An arginine at the start of a helix stood at the centre of this site, with more arginines close behind it and a long N-terminal loop alongside. The target was a toxin from Tolypothrix bouteillei VB521301, and the binder an antibody Fv, numbered sequentially along each chain. All structures and effects on binding were computed, and none was measured.

Target: MSSNESETNNVEPPEVKLTAPNLSDSEKTEESTIDIDLSEKWLVVAKNRRVYREWEALTNRYPQNCYRCYQDLCTSPTTRKQGCVFPLKGKAYKGVWEYEVASGDRVYYIPNTEKLKVIIYYAGKHISPAPKP

Starting Fv: VH: EVQLQESGPSLVKPSQTLSLTCSVTGDSSTKYDDSWIRKFPGNKLEYMGYIMHQGFKYYHPSLKSRISITRDTSKNQYYLQLNSVTTEDTATYYCARDPEDYWGQGTSVTVSS VL: DIVLTQSPATLSVTPGDSVSLSCRASQSIRNYLHWYQQKSHESPRLLIKYASQSVSGIPSRFSGSGSGTDFTLSINSVETEDFGMYFCQQDFDDDPTFGGGTKLEIK

That arginine, target R49, and its neighbour R53 formed salt bridges with heavy-chain D33 and D98. Heavy-chain CDR-H2 lay against target V16 and Y52, while the light chain met R50, R53 and E54. Each mutant was compared with the baseline, the best design up to that point.

The first mutant combined heavy-chain D33E, at those arginine salt bridges, with light-chain D94Q, whose aspartate had hydrogen-bonded to the target R49 backbone. It came out far behind in the prediction. No reliable complex emerged, so neither swap could be singled out.

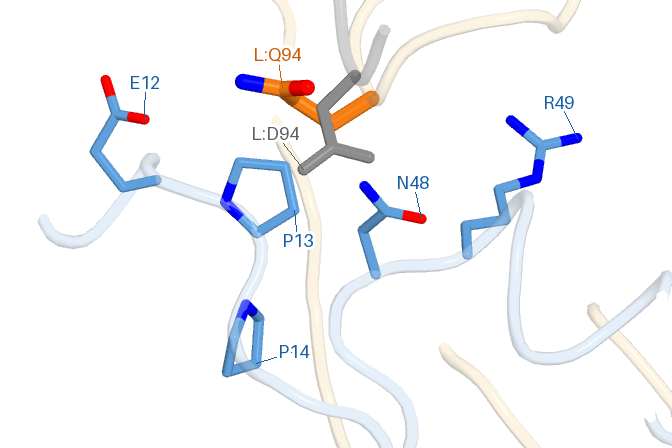
Light-chain D94Q beside target P14, N48 and R49, with the old side chain gray, the new one orange and target residues blue. Only one of the repeated predictions is pictured each time, with dashes for its possible hydrogen bonds; some don't hold up in repeat predictions, and the text doesn't count them.

Heavy-chain Y50E replaced a ring that rested on target R49, and light-chain D94N altered the same backbone-binding aspartate. The pair was predicted to be very harmful. The model could not place the antibody with confidence, although a glutamate might have seemed a natural partner for arginine.

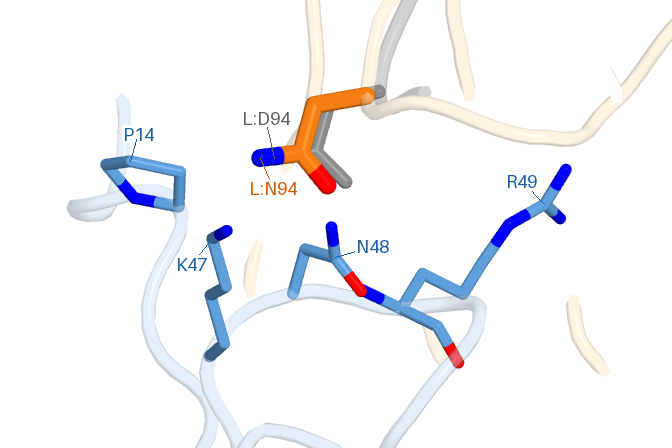
Light-chain D94N, laid onto the earlier design's pose, near target K47, N48 and R49.

Light-chain D94E lengthened that aspartate, while light-chain Y32N removed a tyrosine that touched target R50 and hydrogen-bonded to E54. Predicted binding weakened sharply, again without a dependable pose. All three mutants had altered D94, which cast suspicion on it, but each carried another swap.

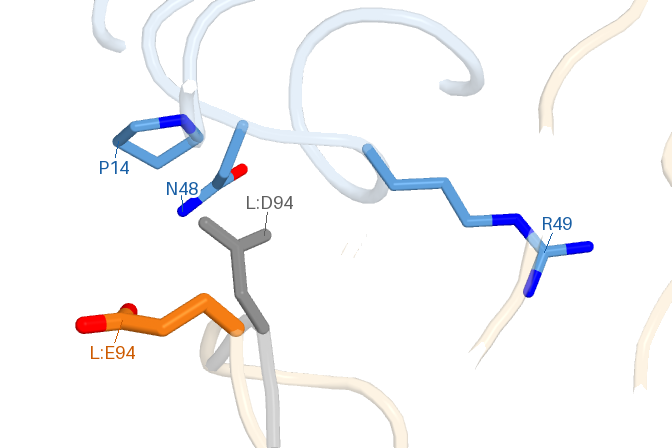
Light-chain D94E with target P14, N48 and R49.

Heavy-chain F56Y and Y59V came next. The phenylalanine had only grazed target E15, V16 and K17, and the tyrosine had no lasting contact. This mutant came out far ahead in the prediction and became the baseline. The pose shifted: Y56 lay on target P14 and V16 and hydrogen-bonded to the K17 backbone, while V59 sat against N9 and paired backbone to backbone with N10. The added hydroxyl and the smaller, β-branched valine may together have helped hold the target's loop, though their shares could not be separated.

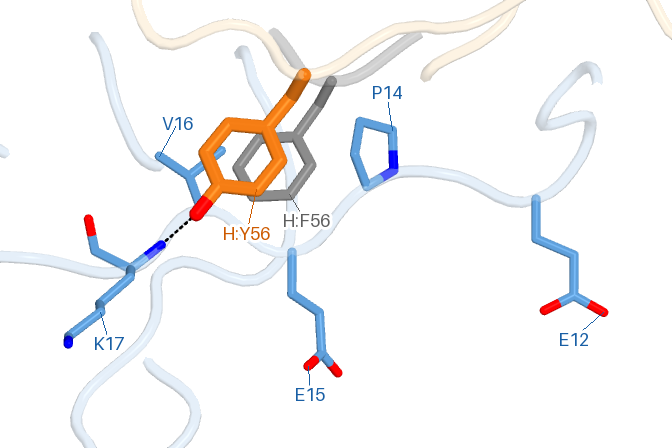
Heavy-chain F56Y with target P14, E15, V16 and K17.

Heavy-chain Y50W enlarged the ring resting on target R49. It was predicted to be helpful and was carried forward. The tryptophan kept R49 and also reached P14, so its broader face probably bridged the helix and the loop. Aromatic rings suit both arginine's flat guanidinium group and proline's ring.

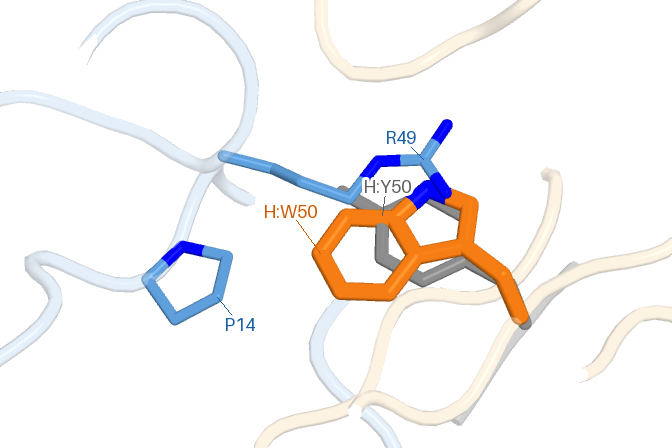
Heavy-chain Y50W with target P14 and R49.

Heavy-chain D33E was then tried alone, at the salt bridges to target R49 and R53. It was predicted to be harmless but no improvement, and the baseline stayed. Glutamate kept both bridges and added some packing on R49, suggesting that charge mattered more than length here. This pointed toward light-chain D94Q in the first mutant, albeit on a different baseline.

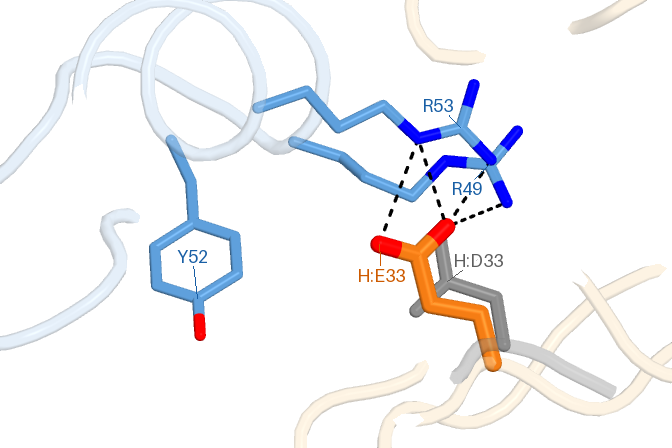
Heavy-chain D33E with target R49, Y52 and R53.

Heavy-chain Y56W changed the tyrosine holding target P14, V16 and the K17 backbone, and light-chain R30P removed an arginine that paired with E54 and touched Y122. Together they were predicted to weaken binding greatly. Tryptophan kept the packing but lost the hydrogen bond, proline made no stable contact, and light-chain Y32 let go of E54. Either set of losses could have contributed.

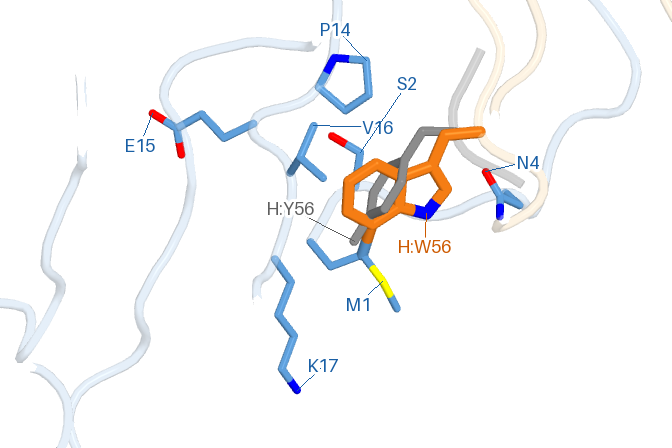
Heavy-chain Y56W with target P14, E15, V16 and K17.

Heavy-chain Y56R tested that same loop-binding tyrosine by itself. The mutant fell far behind in the prediction. Arginine hydrogen-bonded to the backbone of target P13 and E15, but the packing on P14 and V16 vanished, the pose moved, and heavy-chain W50 and Y58 lost loop contacts too. New polar bonds apparently could not replace a ring on this nonpolar patch.

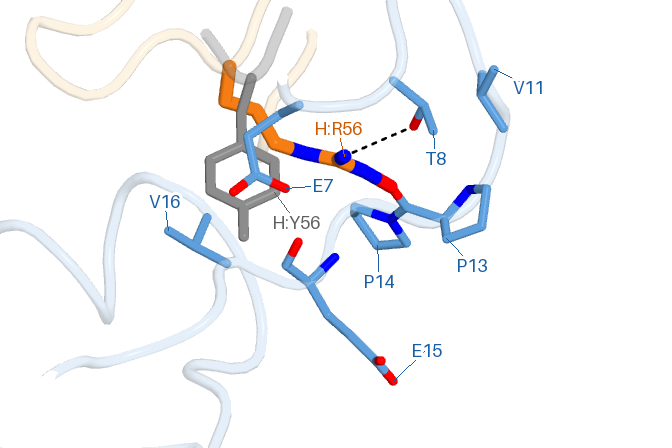
Heavy-chain Y56R with target P13, P14, E15 and V16.

Heavy-chain G55S, at a glycine that brushed target S6 and E7, was paired with light-chain F92T, whose ring lay against R50. The combination was predicted to be highly harmful. Serine added no real contact, and threonine kept a backbone hydrogen bond to R50 but not the packing. Light-chain R30 and Y32 also lost their bonds to E54. Uncovering R50 may have unsettled this side, though a cost from replacing glycine remained possible.

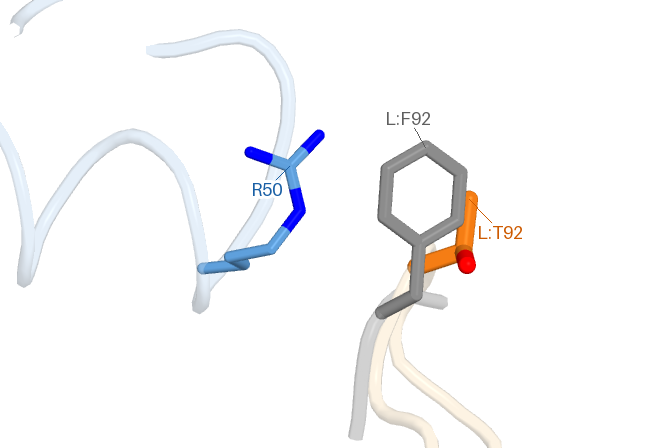
Light-chain F92T with target R50.

Heavy-chain Y58H and V59Y altered neighbours along the target's loop. Y58 had touched V11 and E12 and hydrogen-bonded to the V11 backbone, and V59 had held N9 and N10. This mutant came out behind in the prediction. Neither new residue kept a persistent contact, so a weaker grip on the loop was the likely cause.

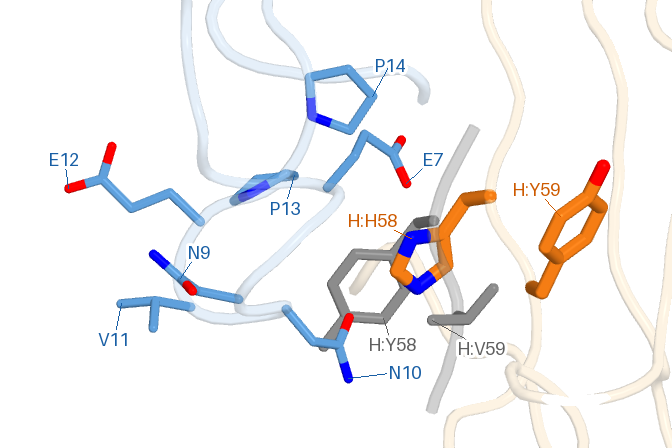
Heavy-chain Y58H and V59Y with target N9, N10, V11 and E12.

Heavy-chain Y56W returned, replacing the tyrosine on target P14, V16 and K17, now with light-chain D91E at a salt bridge to R53. The swaps were predicted to weaken binding. Glutamate preserved the bridge, while tryptophan leaned on V16 and K17 without the backbone hydrogen bond. That recurring loss suggested a role for the tyrosine hydroxyl, although D91E was never tested alone.

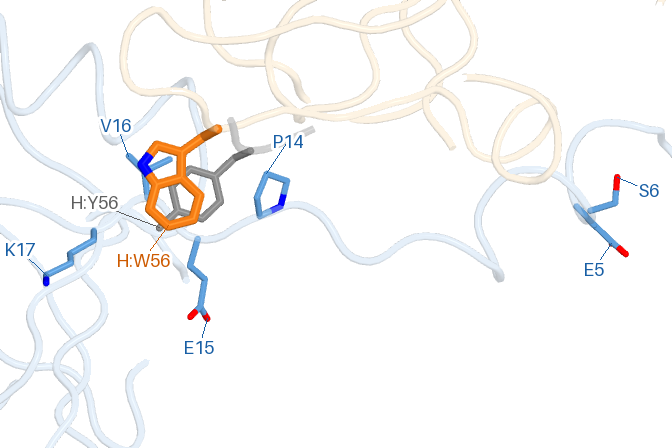
Heavy-chain Y56W with target S6, P14, V16 and K17.

Heavy-chain Q54I replaced a glutamine that lay on target Y52 and hydrogen-bonded to it, and light-chain P96V changed a proline that scarcely reached R49. Predicted binding strengthened, and both swaps entered the baseline. Isoleucine stayed on Y52 without the hydrogen bond, and valine remained peripheral. A nonpolar partner may have suited the Y52 ring, or valine may have reshaped CDR-L3; the contacts did not settle it.

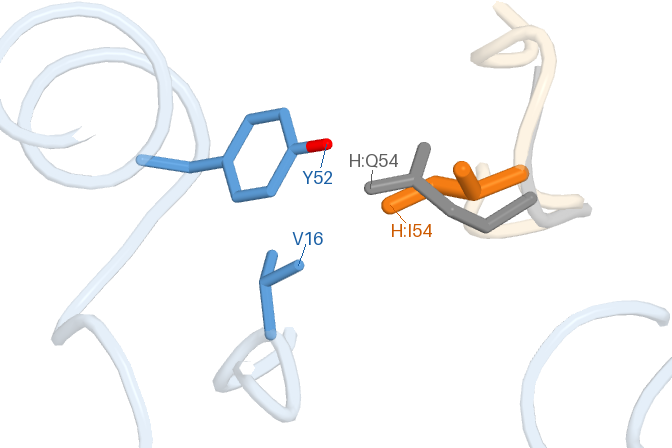
Heavy-chain Q54I with target V16 and Y52.

Heavy-chain V59Y, at the contact with target N9 and N10, was combined with light-chain Y32V, at the tyrosine spanning R50 and E54. The prediction put this mutant behind. Y59 still touched N9 but lost the backbone pairing with N10, and heavy-chain K57 lost contacts with E7 and T8. V32 kept R50 but could not hydrogen-bond to E54. Both losses plausibly counted.

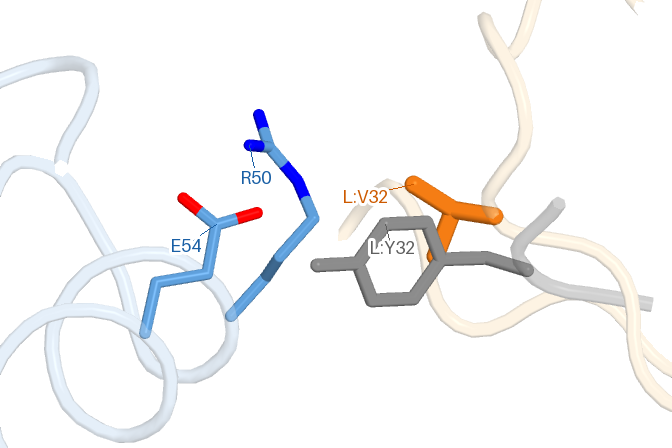
Light-chain Y32V with target R50 and E54.

Heavy-chain Y58R replaced a ring that by now covered target N10, V11 and E12 and hydrogen-bonded to the V11 backbone. It was predicted to be essentially neutral and was not kept. Arginine gave up the packing but retained the hydrogen bond, which histidine had lost earlier. Reaching that backbone may have mattered more than having a ring.

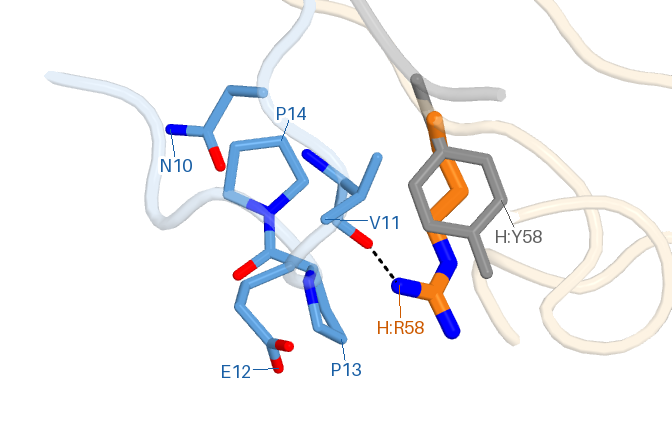
Heavy-chain Y58R with target N10, V11 and E12.

Light-chain D94Y changed only the aspartate that touched target P13 and bound the R49 backbone. It was predicted to be severely harmful. Yet tyrosine made more contacts, packing against P13, N48 and R49 and hydrogen-bonding to the backbone of N48, R49 and R50, so the contacts did not explain the result. A short carboxylate may have best suited the start of this basic helix, where backbone NH groups are typically exposed. That would also fit the glutamine, asparagine and glutamate mutants.

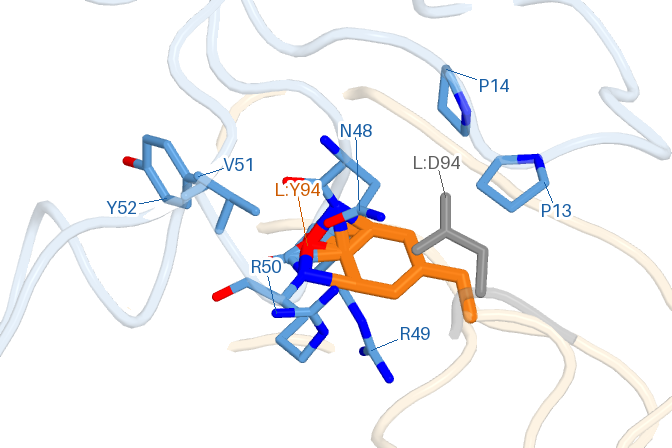
Light-chain D94Y with target P13, N48, R49 and R50.

Light-chain R30P was tried alone, removing an arginine that paired with target E54 and lay on Y122 but sat near the like-charged R50. It came out behind in the prediction. Proline had no lasting contact, and the salt bridge and packing were presumably worth more than any relief from repulsion.

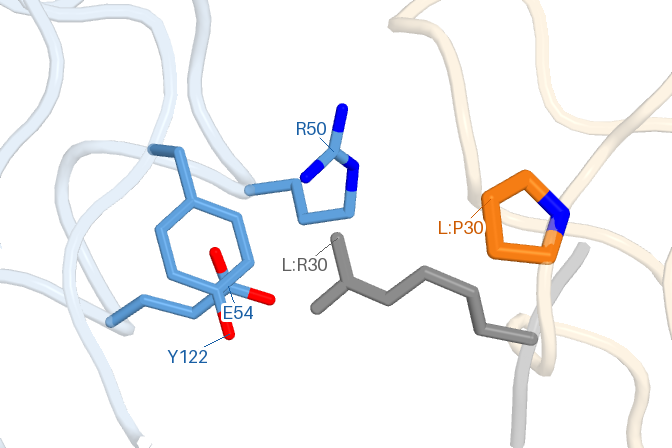
Light-chain R30P with target R50, E54 and Y122.

The best design carried heavy-chain Y50W, Q54I, F56Y and Y59V with light-chain P96V. It had a confidently modelled interface and came out far ahead of the start in the prediction.

Final Fv: VH: EVQLQESGPSLVKPSQTLSLTCSVTGDSSTKYDDSWIRKFPGNKLEYMGWIMHIGYKYVHPSLKSRISITRDTSKNQYYLQLNSVTTEDTATYYCARDPEDYWGQGTSVTVSS VL: DIVLTQSPATLSVTPGDSVSLSCRASQSIRNYLHWYQQKSHESPRLLIKYASQSVSGIPSRFSGSGSGTDFTLSINSVETEDFGMYFCQQDFDDDVTFGGGTKLEIK

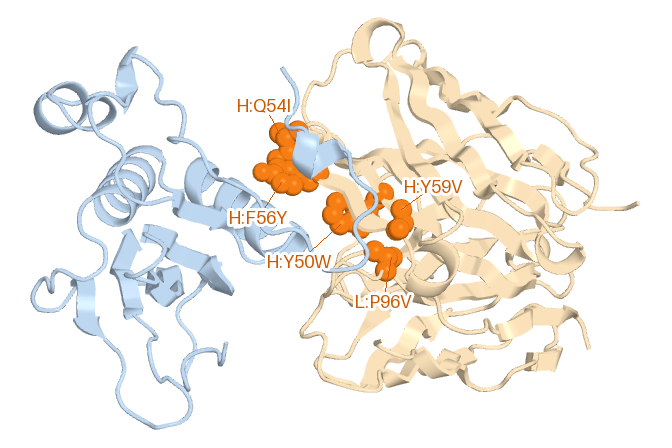
The whole final complex, with the target pale blue, the binder pale orange and side chains that differ from the start as orange spheres.

Against this target, the predictions favored acids facing R49 and R53, with either length tolerated at heavy-chain 33, and specifically aspartate at light-chain 94 against the R49 backbone. They favored tryptophan at heavy-chain 50 across R49 and P14, and tyrosine at heavy-chain 56 to cover V16 and bind the K17 backbone. Along the target's loop, heavy-chain 58 did equally well with tyrosine or arginine reaching the V11 backbone, and arginine at light-chain 30 suited E54 and Y122. Paired swaps gave more tentative support to valine at heavy-chain 59 beside N9 and N10, isoleucine at heavy-chain 54 on Y52, and aromatics at light-chain 32 and 92 around R50. The predictions argued against replacing light-chain D94, putting arginine or tryptophan at heavy-chain 56, and giving up the bonds to target E54.